Engineer: Which surface of the target does this antibody Fv cover?

Analyst: It covers several strands and neighbouring loops of a NIL domain-containing protein from an unclassified Sphingopyxis, reaching onto the helices. All structures and binding outcomes here are computer predictions, not measurements.

Engineer: I number each chain sequentially, rather than by an antibody scheme.

Target: MTRQFRIVAYPDPQTLPRIIGVFAQRSLIPATLAARLCDGMVQIEVGFDDLDPATAAIVTAKLHEAVLVASARCDVIENAEDGCGAPATPTAAAA

Starting design: VH: QVQLQQSGAELVRPGTSVKVSCKASGYSFSLFDMEWIKQRPGQGLEWIGVIRPAADTINYNEKFRVKATLTADKSSSTAYMQLSSLTSDDSAVYFCARVGFNYWGQGTLVTVSA VL: DIVMTQAAPSVPVTPGESVSISCRSSKSLEDDDGYTMLFWFLQRPGQSPQVLIYRVSRRASGVPDRFSGSGSGTAFTLRISRVEAEDVGVYYCMQLNKKSGTFGSGTRLEIK

Here is the predicted structure of the unmutated complex.
């Protein structure tokens, strides 16, 4: 069950540390993490391959409480590739 | 490419209701909250409230909590504001703006006239 | 509720000179984490408002560096250096905290 948090936040040097801290405080390790500054706001996506619904709801509520977070939601993604596509078989380095 | 297109001007009678639309394009509608702002002719701006389409959560300015009803239709990427029990004090231009305020609709003039 | 006051309803300025526009709040705008959600907007005649400054002093994308914001607590200032004709319009401050927002009354910038 893949879950993806989608977060819109105000640009600030503390934006990413504060948001990542919400997950860290619950000992959650993201499978994926992406952020970009777009249209004057920071858009952040944090993915998990296996996260229970109750924890997802708690984290979403905590994200909504952060003053630098303008909006946040968590989507359930079915049939999506996992947050880390099947690892490519390591290719031996060229000689 | 982000665009907020609001519905056209409305001329309405006191005691009736009106519904203003704000159609979004060029971005993921349900990801961004939508703000609504009132501006009476020749006057300043008043914040009406904000709707979070993803969570169906709405925060109103208490002054507008009875007057305004905010809704959103994710399938059409459109936010709506309905004003009820109209009086002359409701005559104004109403704007929608995406959270962060980098993008605004063009405004919808509502005129309440007997 | 927080009241936002812009004491000057208009400010005249000579092109090329600098001007400051003041905004005061009835309560401190600093939140528990030390952040202040104070915005400045410009509304040119016949246009929708546009954001100039967010979080007291950070310029929005595309806003010239001749616009700067400052302040803390209950007193805030927008400074416009080297004023140009395109700067004509009404300037509003706004606080937005925990989904509650209040605009100031606006200050019209007039070119002499």
């Amino acid at each position: 069950m893949t879950r993806q948090f989608r977060i819109v936040a105000y640009p600030d040097p503390q934006t990413l540390p504060r948001i990542i801290g919400v997950f860290a405080q619950r000992s959650l390790i993201p499978a994926t993490l992406a952020a970009r500054l777009c249209d004057g706001m920071v858009q952040i996506e944090v993915g998990f391959d296996d996260l229970d619904p109750a924890t997802a709801a708690i984290v979403t509520a905590k994200l909504h409480e952060a003053v630098l977070v303008a909006s946040a939601r968590c989507d359930v993604i079915e049939n999506a590739e996992d947050g880390c596509g099947a690892p490519a078989t390591p290719t031996a380095a060229a000689a | 490419q982000v665009q907020l297109q609001q519905s056209g001007a409305e001329l309405v009678r006191p005691g009736t209701s009106v519904k203003v639309s704000c159609k979004a394009s060029g971005y993921s509608f349900s990801l961004f909250d939508m703000e609504w702002i009132k501006q009476r002719p020749g006057q300043g701006l008043e914040w009406i409230g904000v709707i979070r389409p993803a969570a169906d959560t709405i925060n109103y300015n208490e002054k507008f909590r009875v007057k305004a009803t905010l809704t959103a239709d994710k399938s059409s990427s459109t936010a709506y504001m309905q004003l009820s029990s109209l009086t002359s004090d409701d005559s104004a231009v109403y704007f929608c703006a995406r959270v962060g305020f980098n993008y605004w609709g063009q405004g919808t003039l509502v005129t309440v006239s007997a | 509720d927080i009241v936002m006051t812009q004491a000057a309803p208009s400010v005249p300025v000579t092109p090329g000179e600098s001007v400051s526009i003041s905004c005061r709040s009835s309560k401190s705008l600093e939140d528990d984490d030390g952040y202040t959600m104070l915005f400045w907007f410009l509304q040119r005649p016949g246009q929708s408002p546009q954001v100039l400054i967010y979080r007291v002093s950070r310029r929005a994308s595309g806003v010239p560096d001749r616009f700067s914001g400052s302040g803390s607590g209950t007193a805030f200032t927008l400074r416009i250096s080297r004023v140009e004709a395109e700067d004509v319009g009404v300037y509003y401050c706004m606080q937005l905290n925990k989904k509650s927002g209040t605009f100031g009354s606006g200050t019209r910038l007039e070119i002499k």

What comes of changing D to N at VH position 33, in CDR-H1?

Analyst: It is predicted to bind far better and becomes the reference. Aspartate only grazes target A70 and S71, whereas asparagine hydrogen-bonds to the A70 backbone. Its amide can donate a hydrogen bond, which a charged carboxylate cannot, and that probably outweighs the lost VH R52 contacts with target H64 and VH S30 backbone bond to target R73.

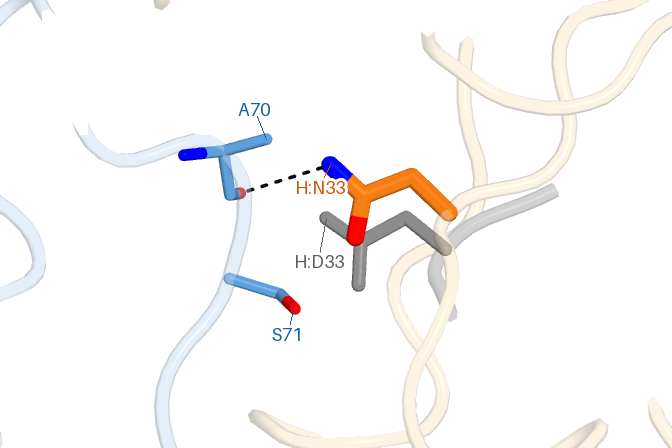
D to N at VH position 33 beside target A70 and S71, with the old side chain gray, the new one orange and target residues blue. Here and below, any dashes link polar atoms that lie close in one sampled model; only those that persist from model to model count as bonds in the text.

Engineer: What about A to W at VH position 54, in CDR-H2?

Analyst: It underperforms in silico, so alanine stays. Alanine rests against target R73, and tryptophan also reaches H64, S71 and A72. The broader contact does not explain the decline, though the bulk may be awkward to accommodate.

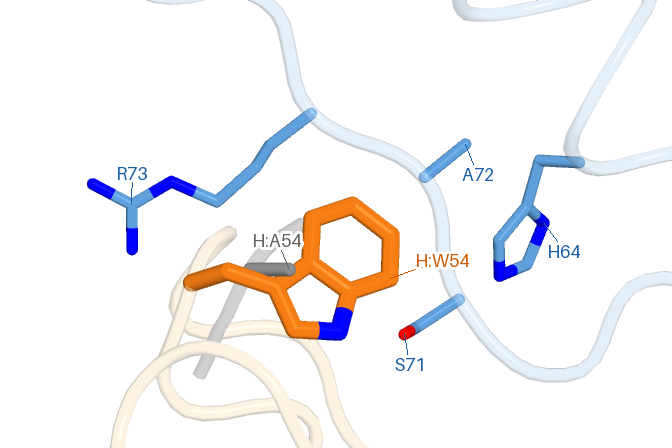
A to W at VH position 54, with target H64, S71, A72 and R73.

Engineer: And Y to W at VH position 103, in CDR-H3?

Analyst: Predicted binding is essentially unchanged, and the reference stands. Tyrosine lies against target D39 and hydrogen-bonds to it. Tryptophan bonds to that residue's backbone, while VH N102 stops doing so. With some contacts gained elsewhere, this looks like an even trade.

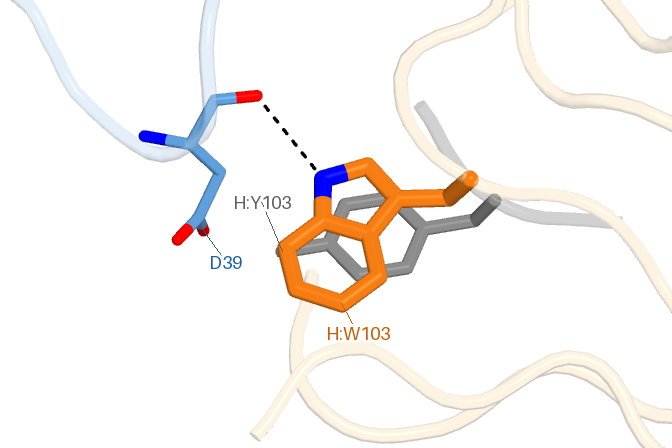
Y to W at VH position 103, with target D39.

Engineer: Suppose we combine G to Y at VH position 100 with R to H at VL position 55?

Analyst: The variant scores far below the reference and is dropped. In CDR-H3, tyrosine presses against target Y10 and M41, which glycine only skims. In CDR-L2, the shorter, mostly neutral histidine loses arginine's salt bridge to target D12. That loss is a plausible cause, but crowding by tyrosine could contribute.

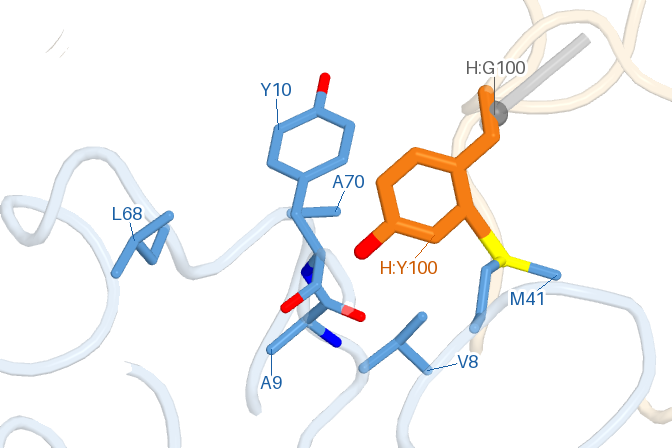
G to Y at VH position 100, with target V8, A9, Y10, M41, L68 and A70.

Engineer: How about S to W at VH position 30, R to H at VH position 98 and Y to F at VL position 54?

Analyst: Predicted binding is greatly reduced, so none is kept. In CDR-H1, tryptophan leans on target R73 without serine's hydrogen bond. Histidine loses arginine's faint contact with target D39, while the framework phenylalanine meets target P11 as tyrosine does. VH V99 also loses contact with target A70. No single change can be blamed.

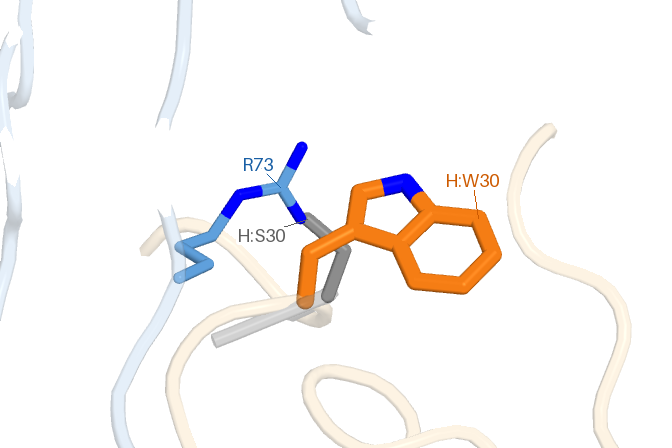
S to W at VH position 30 near target R73, with the old binder superimposed on the new pose.

Engineer: What does N to V at VH position 33 do?

Analyst: It is predicted to bind far worse, so asparagine remains. Valine only brushes target A70 and S71, and VH F32 loses contact with target Q43. Like aspartate, valine lacks a side-chain donor for the A70 backbone, which supports the value of that hydrogen bond.

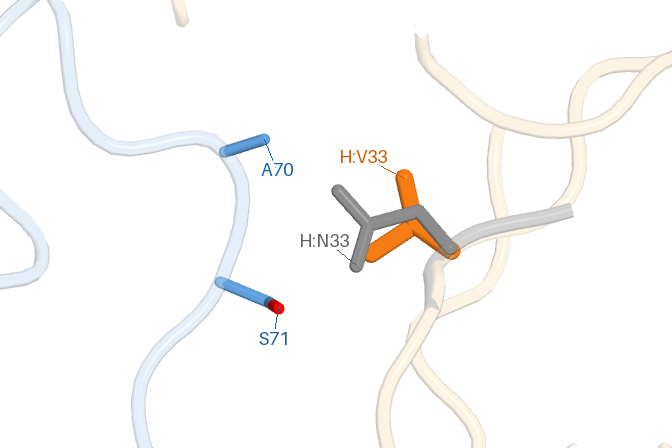
N to V at VH position 33, with target A70 and S71.

Engineer: And S to N at VH position 30 with F to T at VH position 32?

Analyst: This CDR-H1 pair underperforms heavily in silico and is discarded. Asparagine loses serine's hydrogen bond to target R73. Phenylalanine covers target V8 and Q43, whereas the smaller threonine hardly reaches V8 and S71. Either loss could matter.

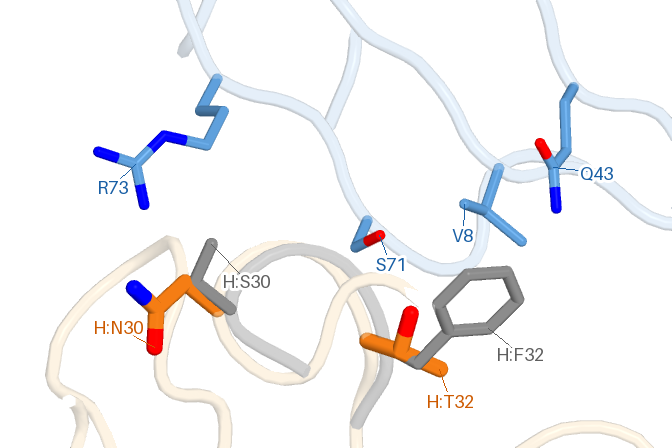
S to N at VH position 30 and F to T at VH position 32, with target V8, Q43, S71 and R73.

Engineer: What happens with A to Y at VH position 54, V to G at VH position 99 and Y to Q at VL position 35?

Analyst: The variant scores far below the reference, which holds. Its placement on the target is too uncertain to read new contacts. In the reference, the alanine meets target R73 and the valine target A70, while the CDR-L1 tyrosine covers target R18, V67 and L68 and hydrogen-bonds to D12. Losing nonpolar contact may contribute.

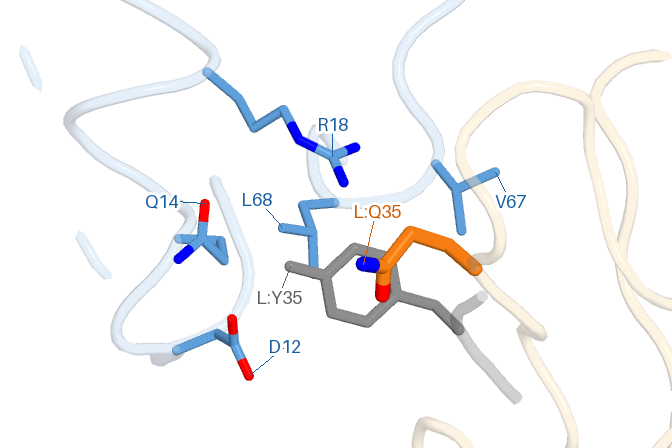
Y to Q at VL position 35, with target D12, Q14, R18, V67 and L68.

Engineer: Consider L to I at VH position 31, R to H at VH position 98 and L to M at VL position 96.

Analyst: Predicted binding is sharply reduced, and all are set aside. No reliable arrangement emerges, so the cause is unclear. In the reference, VH L31 sits against target R6, V8 and R73, with its backbone bonded to S71. VH R98 and VL L96 only skim target D39 and Y10, respectively.

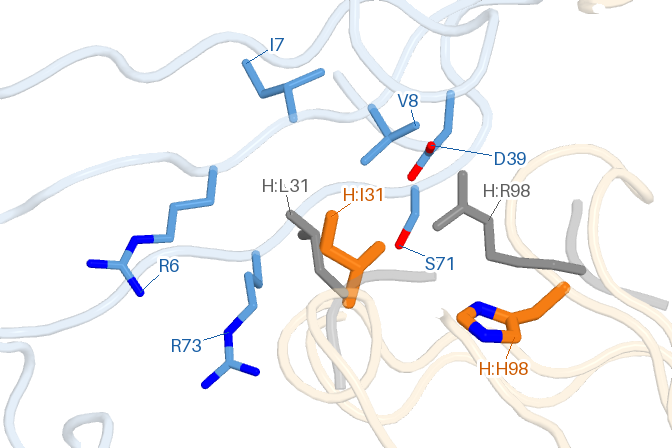
L to I at VH position 31 and R to H at VH position 98, with target R6, I7, V8, D39, S71 and R73.

Engineer: How does A to P at VH position 54 fare?

Analyst: It is predicted to bind worse, and alanine is retained. Proline keeps the contact with target R73, and VH R98 gains a salt bridge to target D39, so the contacts offer no explanation. Alanine may simply fit this loop better than rigid or bulky residues.

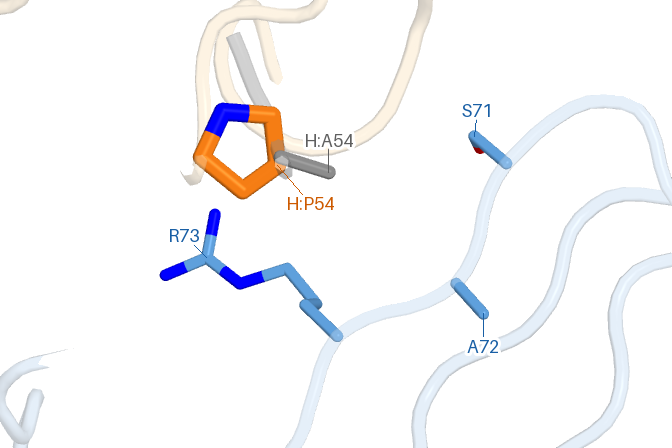
A to P at VH position 54, with target S71, A72 and R73.

Engineer: What about F to Y at VH position 32 with N to H at VH position 102?

Analyst: The pair outperforms the reference in silico and replaces it. Tyrosine keeps the ring contacts with target V8 and Q43, adds M41 and hydrogen-bonds to Q43, presumably through its hydroxyl. In CDR-H3, histidine trades asparagine's bond to the target D39 backbone for contact with G40. Neither change can take sole credit.

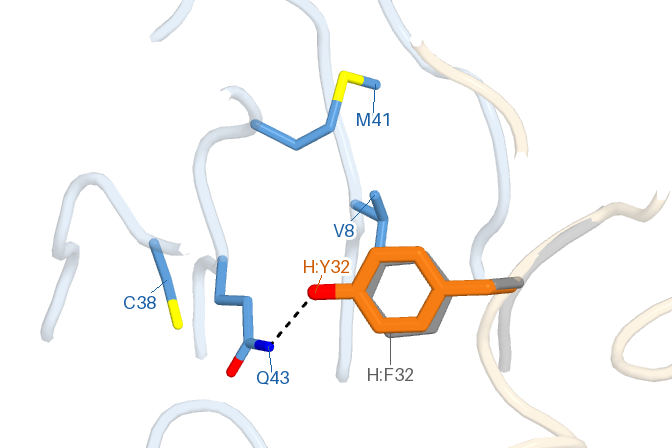
F to Y at VH position 32 near target V8, C38, M41 and Q43, with the old binder superimposed on the new pose.

Engineer: And H to L at VH position 102?

Analyst: It scores about level with the reference, so histidine stays. Both residues lie against target G40, although VH Y103 loses its hydrogen bond to target D39. Histidine's polar ring seems dispensable here.

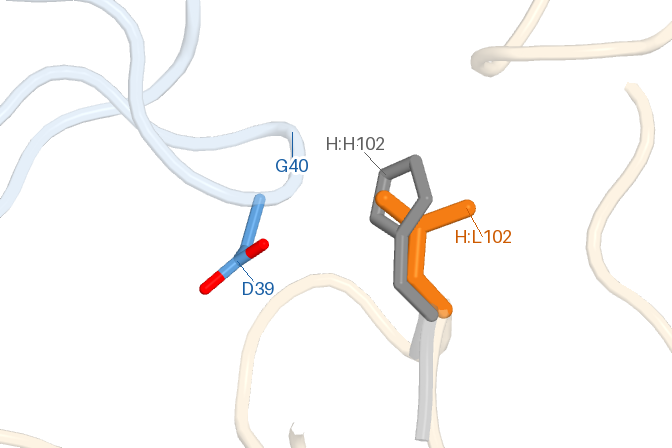
H to L at VH position 102, with target D39 and G40.

Engineer: What follows from L to T at VH position 31?

Analyst: Predicted binding is reduced, so leucine is kept. Threonine preserves the backbone bond to target S71 and touches R73, but gives up R6 and V8. VL Y54 also loses its bond to the target P11 backbone. Leucine's longer nonpolar side chain probably covers this strand better.

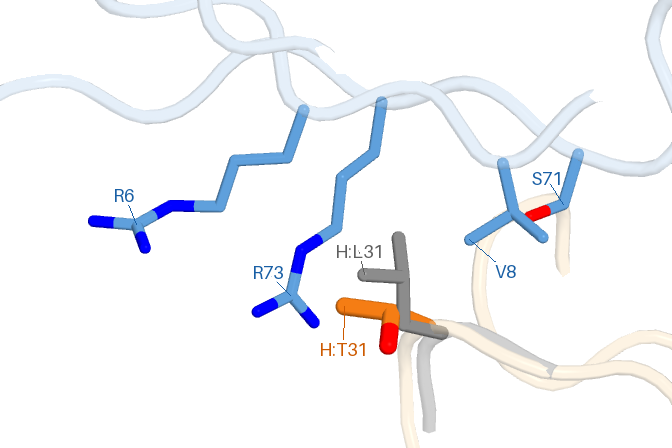
L to T at VH position 31, with target R6, V8, S71 and R73.

Engineer: Suppose we change Y to F at VH position 32 and N to D at VH position 33?

Analyst: The variant is predicted to bind far worse and is not adopted. Phenylalanine keeps target V8 and Q43 but loses M41 and the Q43 hydrogen bond, while aspartate loses the bond to the target A70 backbone. This agrees with the earlier results at VH position 33, without isolating the hydroxyl's contribution.

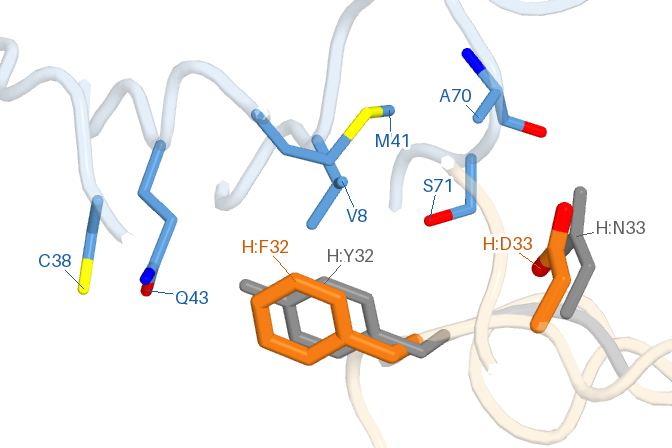
Y to F at VH position 32 and N to D at VH position 33, with target V8, C38, M41, Q43, A70 and S71.

Engineer: How about P to L at VH position 53, D to E at VL position 33 and Y to I at VL position 35?

Analyst: Predicted binding is improved, and this becomes the reference. In CDR-L1, glutamate keeps aspartate's salt bridge to target R18 and adds a backbone hydrogen bond. Isoleucine covers target R18, V67 and L68 as tyrosine does, suggesting that a ring is unnecessary. Neither residue at VH position 53 consistently touches the target, and VH Y103 loses its bond to target D39. The gain belongs to the combination.

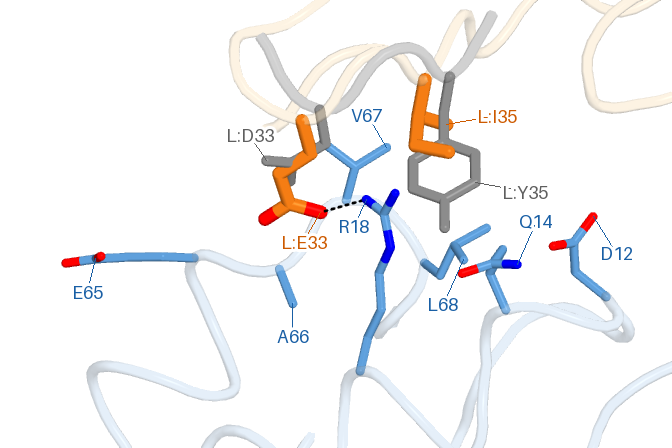
D to E at VL position 33 and Y to I at VL position 35, with target D12, Q14, R18, E65, A66, V67 and L68.

Engineer: Which design is best overall?

Analyst: That one, with a confidently modelled interface and predicted binding far above the start. It carries VH Y32, N33, L53 and H102, plus VL E33 and I35.

Final design: VH: QVQLQQSGAELVRPGTSVKVSCKASGYSFSLYNMEWIKQRPGQGLEWIGVIRLAADTINYNEKFRVKATLTADKSSSTAYMQLSSLTSDDSAVYFCARVGFHYWGQGTLVTVSA VL: DIVMTQAAPSVPVTPGESVSISCRSSKSLEDDEGITMLFWFLQRPGQSPQVLIYRVSRRASGVPDRFSGSGSGTAFTLRISRVEAEDVGVYYCMQLNKKSGTFGSGTRLEIK

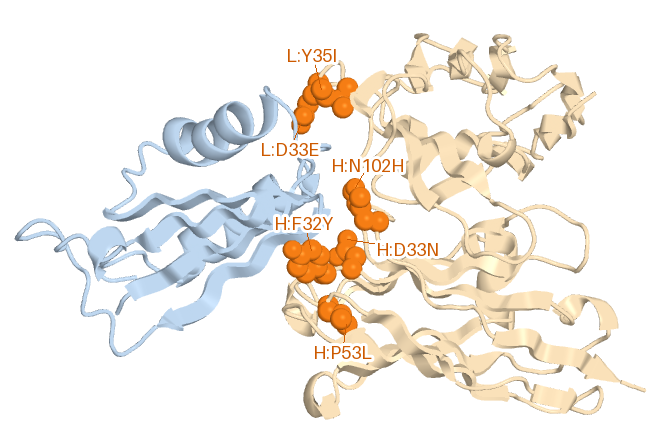
The final complex, with the target pale blue, the binder pale orange and side chains that differ from the start as orange spheres.

Engineer: So what does this target want from a binder?

Analyst: The predictions most clearly favor asparagine at VH position 33, bonding to the target A70 backbone. They also favor VH L31 against target R6 and V8, and alanine at VH position 54 beside target R73. With evidence only from combined changes, they support VH S30 bonding to target R73 and an aromatic VH Y32 over target V8, M41 and Q43.

The VL preferences also rest on combinations: acidic E33 facing target R18, basic R55 facing target D12, and nonpolar I35 over target V67 and L68. VH positions 102 and 103 tolerate the replacements tried. The predictions argue against aspartate or valine at VH position 33, threonine at VH position 31, and tryptophan or proline at VH position 54, even where a replacement adds contacts.